Researcher: The target is a bacterial MoaD and/or ThiS family protein, with this sequence: MADTETTIRIPTQLRTLTGGQEEVKAQGATVAEIIEHLERAHPGIRARLLDDKGVRRFVNIFVGDEDIRFLDGLATPLKTGDQITIVPAIAGGA

The starting minibinder is: SNEIMADIFEKYIANGRLAELQKMLMDRANSLDRDEKIAYLKEVISAFKELYKKLKAKPEKSDELDDQIVLTLIFIDFFTYQLILAKNQ

Predicted starting complex, target first:
């Protein structure tokens, strides 16, 4: 299967990078591949989410209702219909 | 540019008081009429841009500095979006 399409929910803190879109679509077999797709479509977004060690400590990324830190991290596999939610600590700091 | 505001923003970011900073700035913005809100948001954005320049100019590199730089970019992103919303009000 060459394409796994995932819906990504974009927090208000990052929406200027997506032209105001609250949700975007991306293709990829893993969270890492989704983020690379997002970067091609929305330049600058990868650096907001990732550093050289992985997901930035002030960012949470969910597949469904599970934080990928409790799954396989960036290698977490995706299937068609999965939803990713990006939460920077600014919005969800509590 | 506003160096005083940038120094204040730097202290909040360095101490992890991110949500407090966002709320403080948005509470002030939401207390203003449309035209004053737009002018204020432009000043806030300018101050975060000044902070960005300050952080990028620092000679030492660290994970903490990199985080502060990216957090500053996220604040610029957020307040730019708020400015767009205010102009469409």

Modeller: All the structures and binding effects we discuss are predictions, and none has been measured.

Researcher: What does the mutation D77E do in the binder's helix 4?

Modeller: It ranks worse than the starting design, which remains the parent. D77 rests against target T16 and forms a salt bridge with target R48, whereas the glutamate candidate cannot be placed reliably. The charge is the same, so the extra length may be a poor fit.

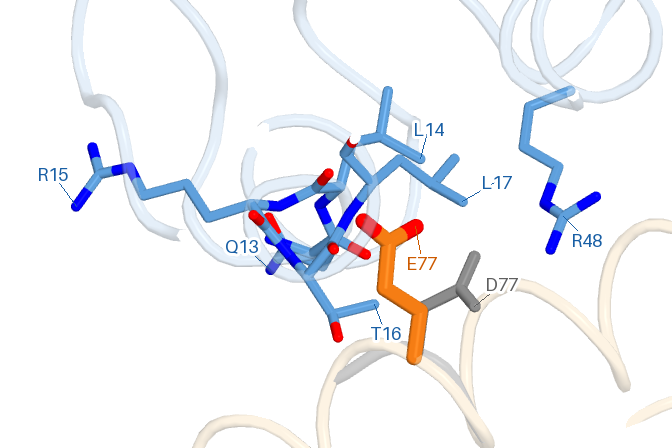
D77E laid onto the parent's pose near target T16 and R48, with the old side chain gray, the new one orange and target residues blue. Each close-up shows one of several predicted models, with close polar atoms joined by dashes; the discussion ignores those that don't recur across predictions.

Researcher: And I84E, further along that helix?

Modeller: That scores far above the parent and replaces it. Neither side chain keeps a steady contact with the target, though binder D77 gains one with target L17, and binder Y81 with target T12. Any benefit is probably indirect.

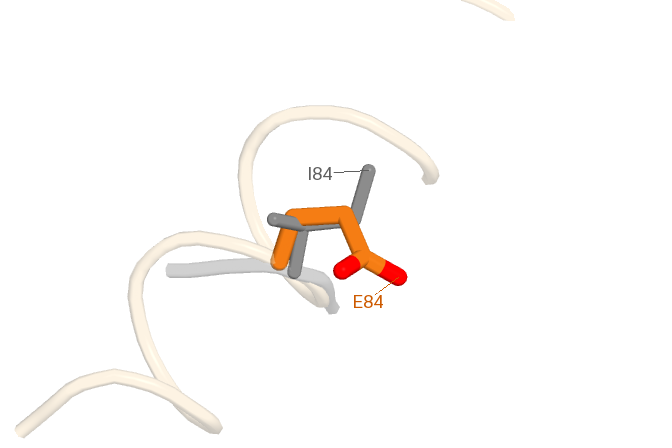
I84E, with no target residue close enough to draw.

Researcher: How does L73F fare, also in helix 4?

Modeller: It ranks far worse. The leucine lies against target R48, and with phenylalanine the binding pose becomes uncertain. A rigid ring may be too bulky beside that arginine.

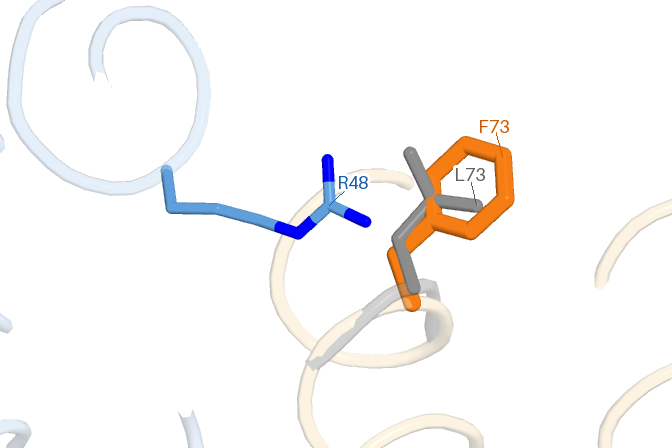
L73F beside target R48.

Researcher: What about Q22Y in helix 2 with L71V in helix 4?

Modeller: The pair scores far below the parent, with no dependable pose. Q22 hydrogen-bonds to target Q13, and L71 touches target F58. Tyrosine could disrupt the bond and valine could fall short of the ring, but their effects can't be separated.

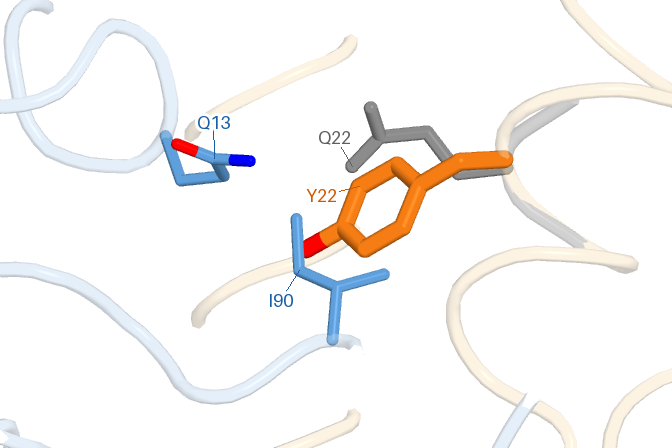
Q22Y near target Q13 and I90.

Researcher: Suppose L71N comes with I74G.

Modeller: This candidate ranks far worse, and its placement is unresolved. In the parent, both residues meet target F58, and I74 also reaches target Q13 and R48. Together the mutations remove much of that hydrophobic surface, and glycine may also loosen helix 4.

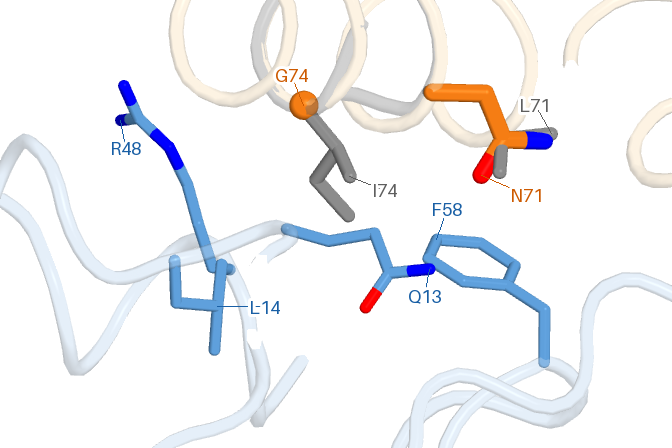
I74G and L71N laid onto the parent's pose near target Q13, R48 and F58.

Researcher: How about K37R in helix 3 together with L73M?

Modeller: It ranks better and becomes the parent. Position 37 has no lasting target contact before or after, while M73 lies against target R48 as leucine did. Flexible methionine may follow the arginine's long side chain more closely, but either mutation could be responsible.

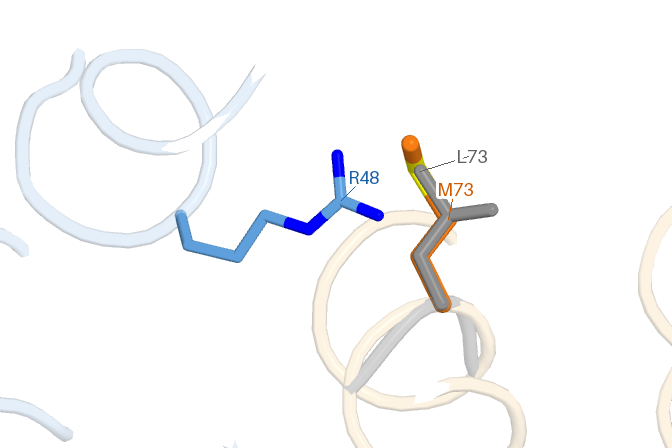
L73M beside target R48.

Researcher: What happens with E50F in helix 3?

Modeller: The candidate scores below the parent. Neither residue engages the target steadily, so the contacts don't explain the drop.

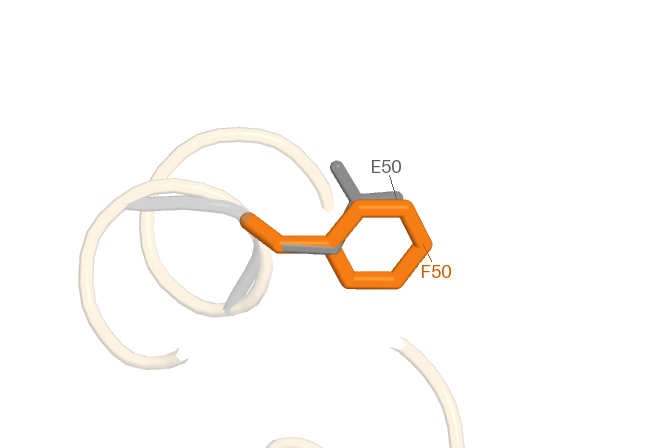
E50F, with no target residue within drawing range.

Researcher: And Q22N?

Modeller: It ranks worse. Glutamine's hydrogen bond to target Q13 disappears, and asparagine only grazes target I90, G93 and A94. The amide is retained, but with one carbon fewer it probably cannot reach its partner.

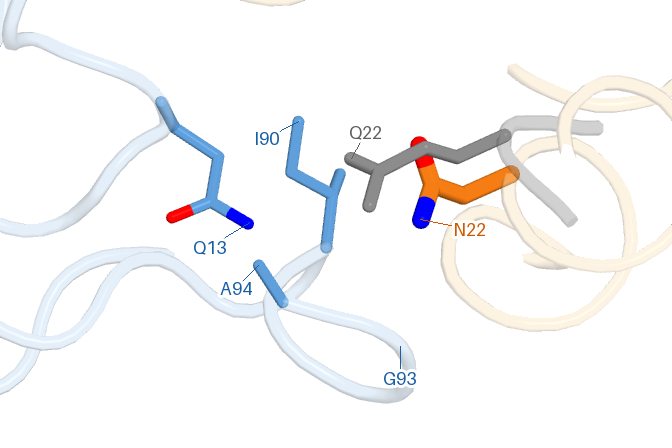
Q22N with target Q13, I90, G93 and A94.

Researcher: Where does D67L, in helix 4, land?

Modeller: Far below the parent, and without a trustworthy pose. D67 forms salt bridges with target R56 and R57 and touches target F58, though it also sits near the like-charged target D51. Leucine removes that repulsion along with both bridges, which suggests the bridges matter more.

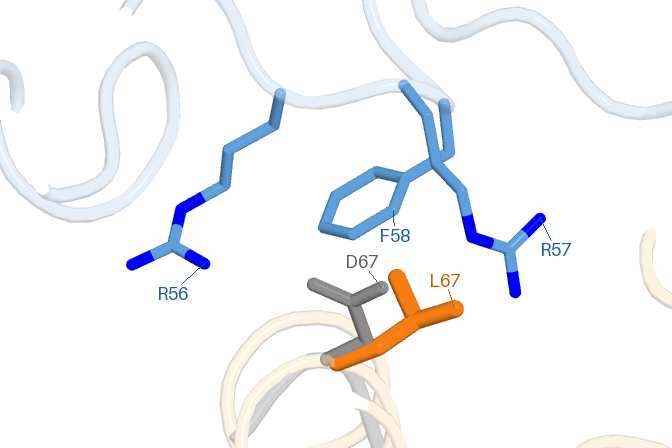
D67L laid onto the parent's pose near target R56, R57 and F58.

Researcher: What does F78E do in the same helix?

Modeller: It ranks far worse. The phenylalanine covers target T12 and Q13, while the glutamate candidate has no clear docking position. Those neighbours are polar, but a broad nonpolar face seems to suit them better than a charge that is costly to bury.

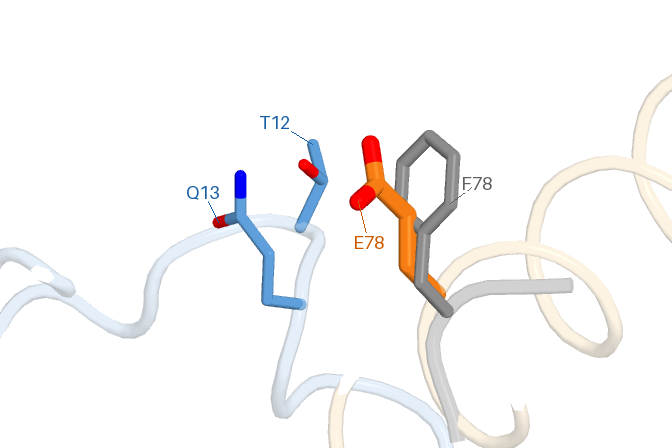
F78E beside target T12 and Q13.

Researcher: What if M73L is paired with K87Q, near the end of helix 4?

Modeller: That scores below the parent. Leucine still touches target R48, position 87 has no steady contact either way, and binder Q22 gains one with target I90. This again fits a preference for methionine at 73, but a second mutation again prevents a firm conclusion.

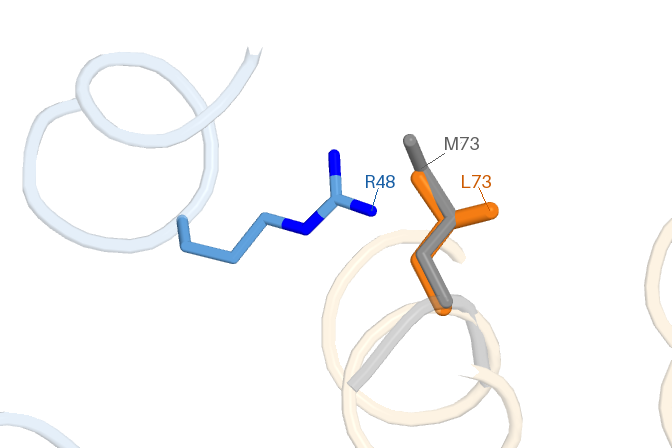
M73L beside target R48.

Researcher: How do D77N and Y81K do together?

Modeller: They rank far worse, leaving the pose in doubt. Asparagine lacks the charge for D77's salt bridge to target R48. Y81 lies against target T12 and R15, so lysine would put a positive charge near an arginine. Either could hurt.

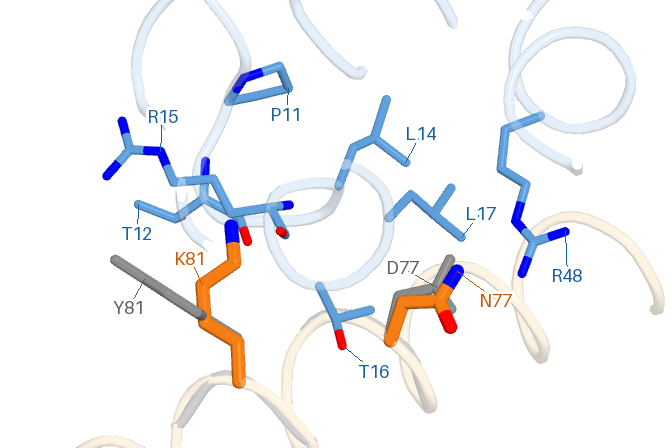
D77N and Y81K laid onto the parent's pose near target T12, R15, T16 and R48.

Researcher: And Y81I alone?

Modeller: It scores far below the parent, and no reliable pose emerges. Isoleucine is uncharged, so repulsion can't be the whole story at this position. Tyrosine's long, flat side chain probably spans target T12 and R15 in a way a short, branched one cannot.

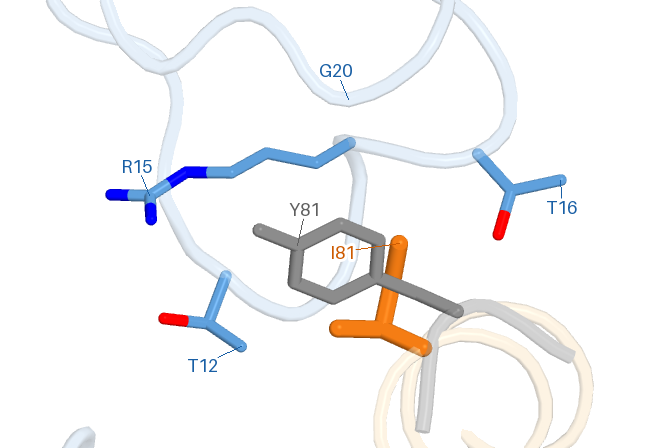
Y81I near target T12, R15 and T16.

Researcher: What about F78L?

Modeller: This one ranks worse, though the drop is smaller than with glutamate. Leucine keeps the contacts with target T12 and Q13, and binder Q22 picks up target I90. Nonpolar character seems to preserve the pose, with the larger ring fitting better.

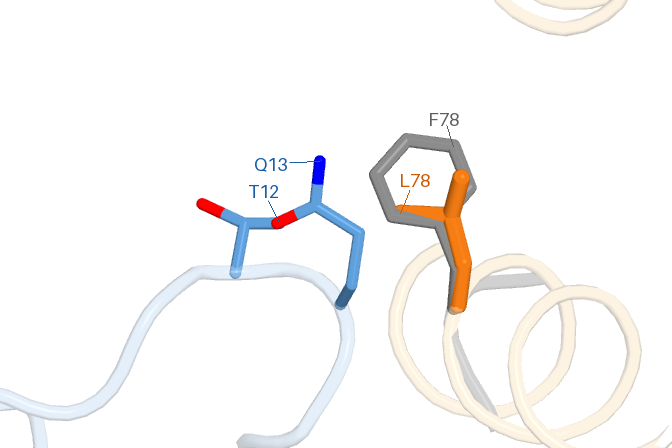
F78L beside target T12 and Q13.

Researcher: How does K11D, in helix 1, compare?

Modeller: It scores above the parent and is carried forward. Position 11 holds no steady target contact in either form, but binder I74 now reaches target L14. A more negative binder might suit this arginine-rich site, though that is only an inference.

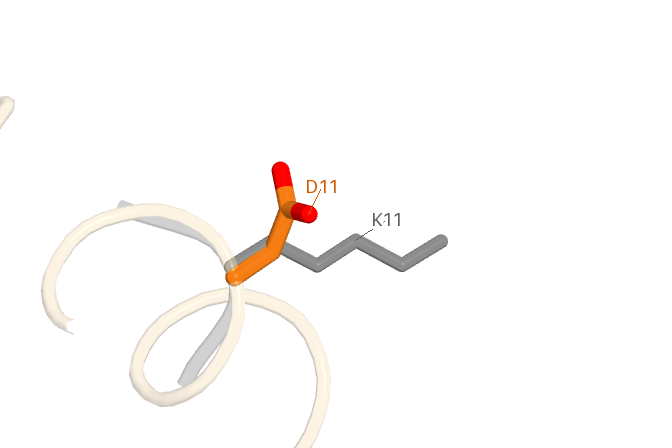
K11D, with no target residue near enough to show.

Researcher: What comes of F75Y with T80N, both in helix 4?

Modeller: The combination ranks far worse. Position 75 still meets target I90, and position 80 still just brushes target T16. Binder D77 trades its packing against T16 for a backbone hydrogen bond, and binder I74 loses target L14. The added polarity may shift the helix, but neither mutation can be singled out.

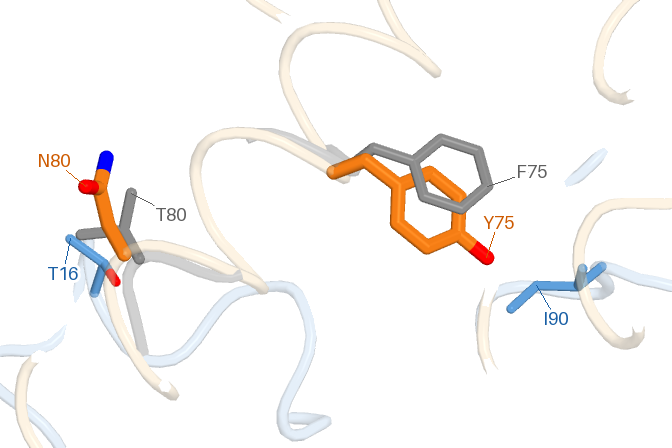
F75Y and T80N with target I90 and T16.

Researcher: And I74W with F78S?

Modeller: That scores far below the parent. Tryptophan keeps isoleucine's contacts with target Q13, L14, R48, F58 and I90, adds target P11, V59 and P88, and hydrogen-bonds to the R48 backbone. However, serine at 78 touches only Q13, losing target T12, and binder Q22 loses its hydrogen bond. Crowding at 74, the missing ring at 78, or both could outweigh the added contacts.

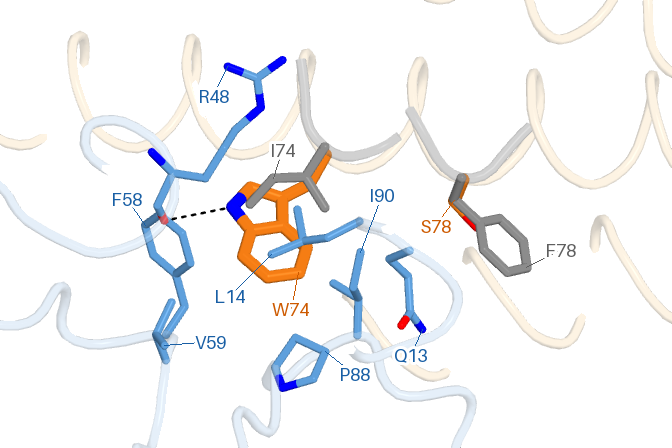
I74W and F78S among target residues including Q13, L14, R48, F58 and I90.

Researcher: What does L71M do?

Modeller: It ranks far worse. Methionine still touches target F58, as leucine does, but binder I74 loses target L14. The contacts only partly explain so large a drop; leucine's particular shape may help seat the helix.

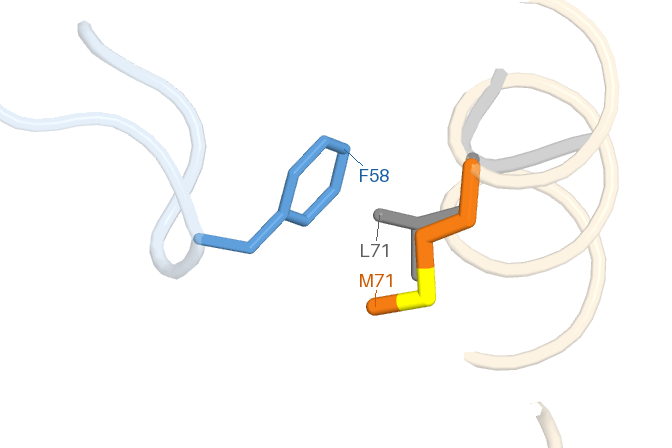
L71M beside target F58.

Researcher: Which design is best overall?

Modeller: The one carrying K11D, K37R, L73M and I84E. It ranks far better than the start, and its interface is predicted with confidence. Its sequence is: SNEIMADIFEDYIANGRLAELQKMLMDRANSLDRDERIAYLKEVISAFKELYKKLKAKPEKSDELDDQIVLTMIFIDFFTYQLELAKNQ

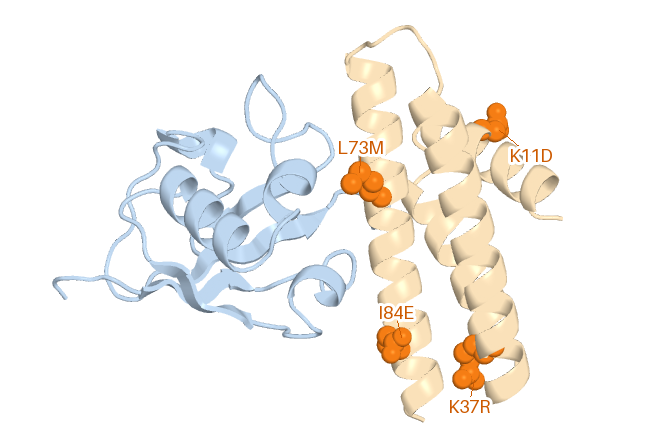
The final complex, with the target pale blue, the binder pale orange and side chains that differ from the start as orange spheres.

Researcher: So what does this target want from a binder?

Modeller: The predictions favor a helix that combines acidic residues with closely fitted hydrophobic ones. Binder D67 pairs with target R56 and R57, and binder D77 with target R48, where even glutamate does worse. Binder D63 and D66 add bridges to target K53 and R56, though neither is tested by mutation.

Between the acids, binder V70, L71 and I74 cover target F58, with leucine preferred at 71. Binder M73 lies along target R48, while binder L18 and F75 meet target I90. Aromatic rings are favored at binder 78 and 81, against target T12, Q13 and R15, and glutamine at binder 22 reaches target Q13.

The changes to avoid are removing the salt bridges, shrinking or charging those rings, shortening Q22, and placing phenylalanine at 73. Positions outside the contact face also deserve attention: aspartate at binder 11 and glutamate at binder 84 each improve predicted binding without steadily touching the target.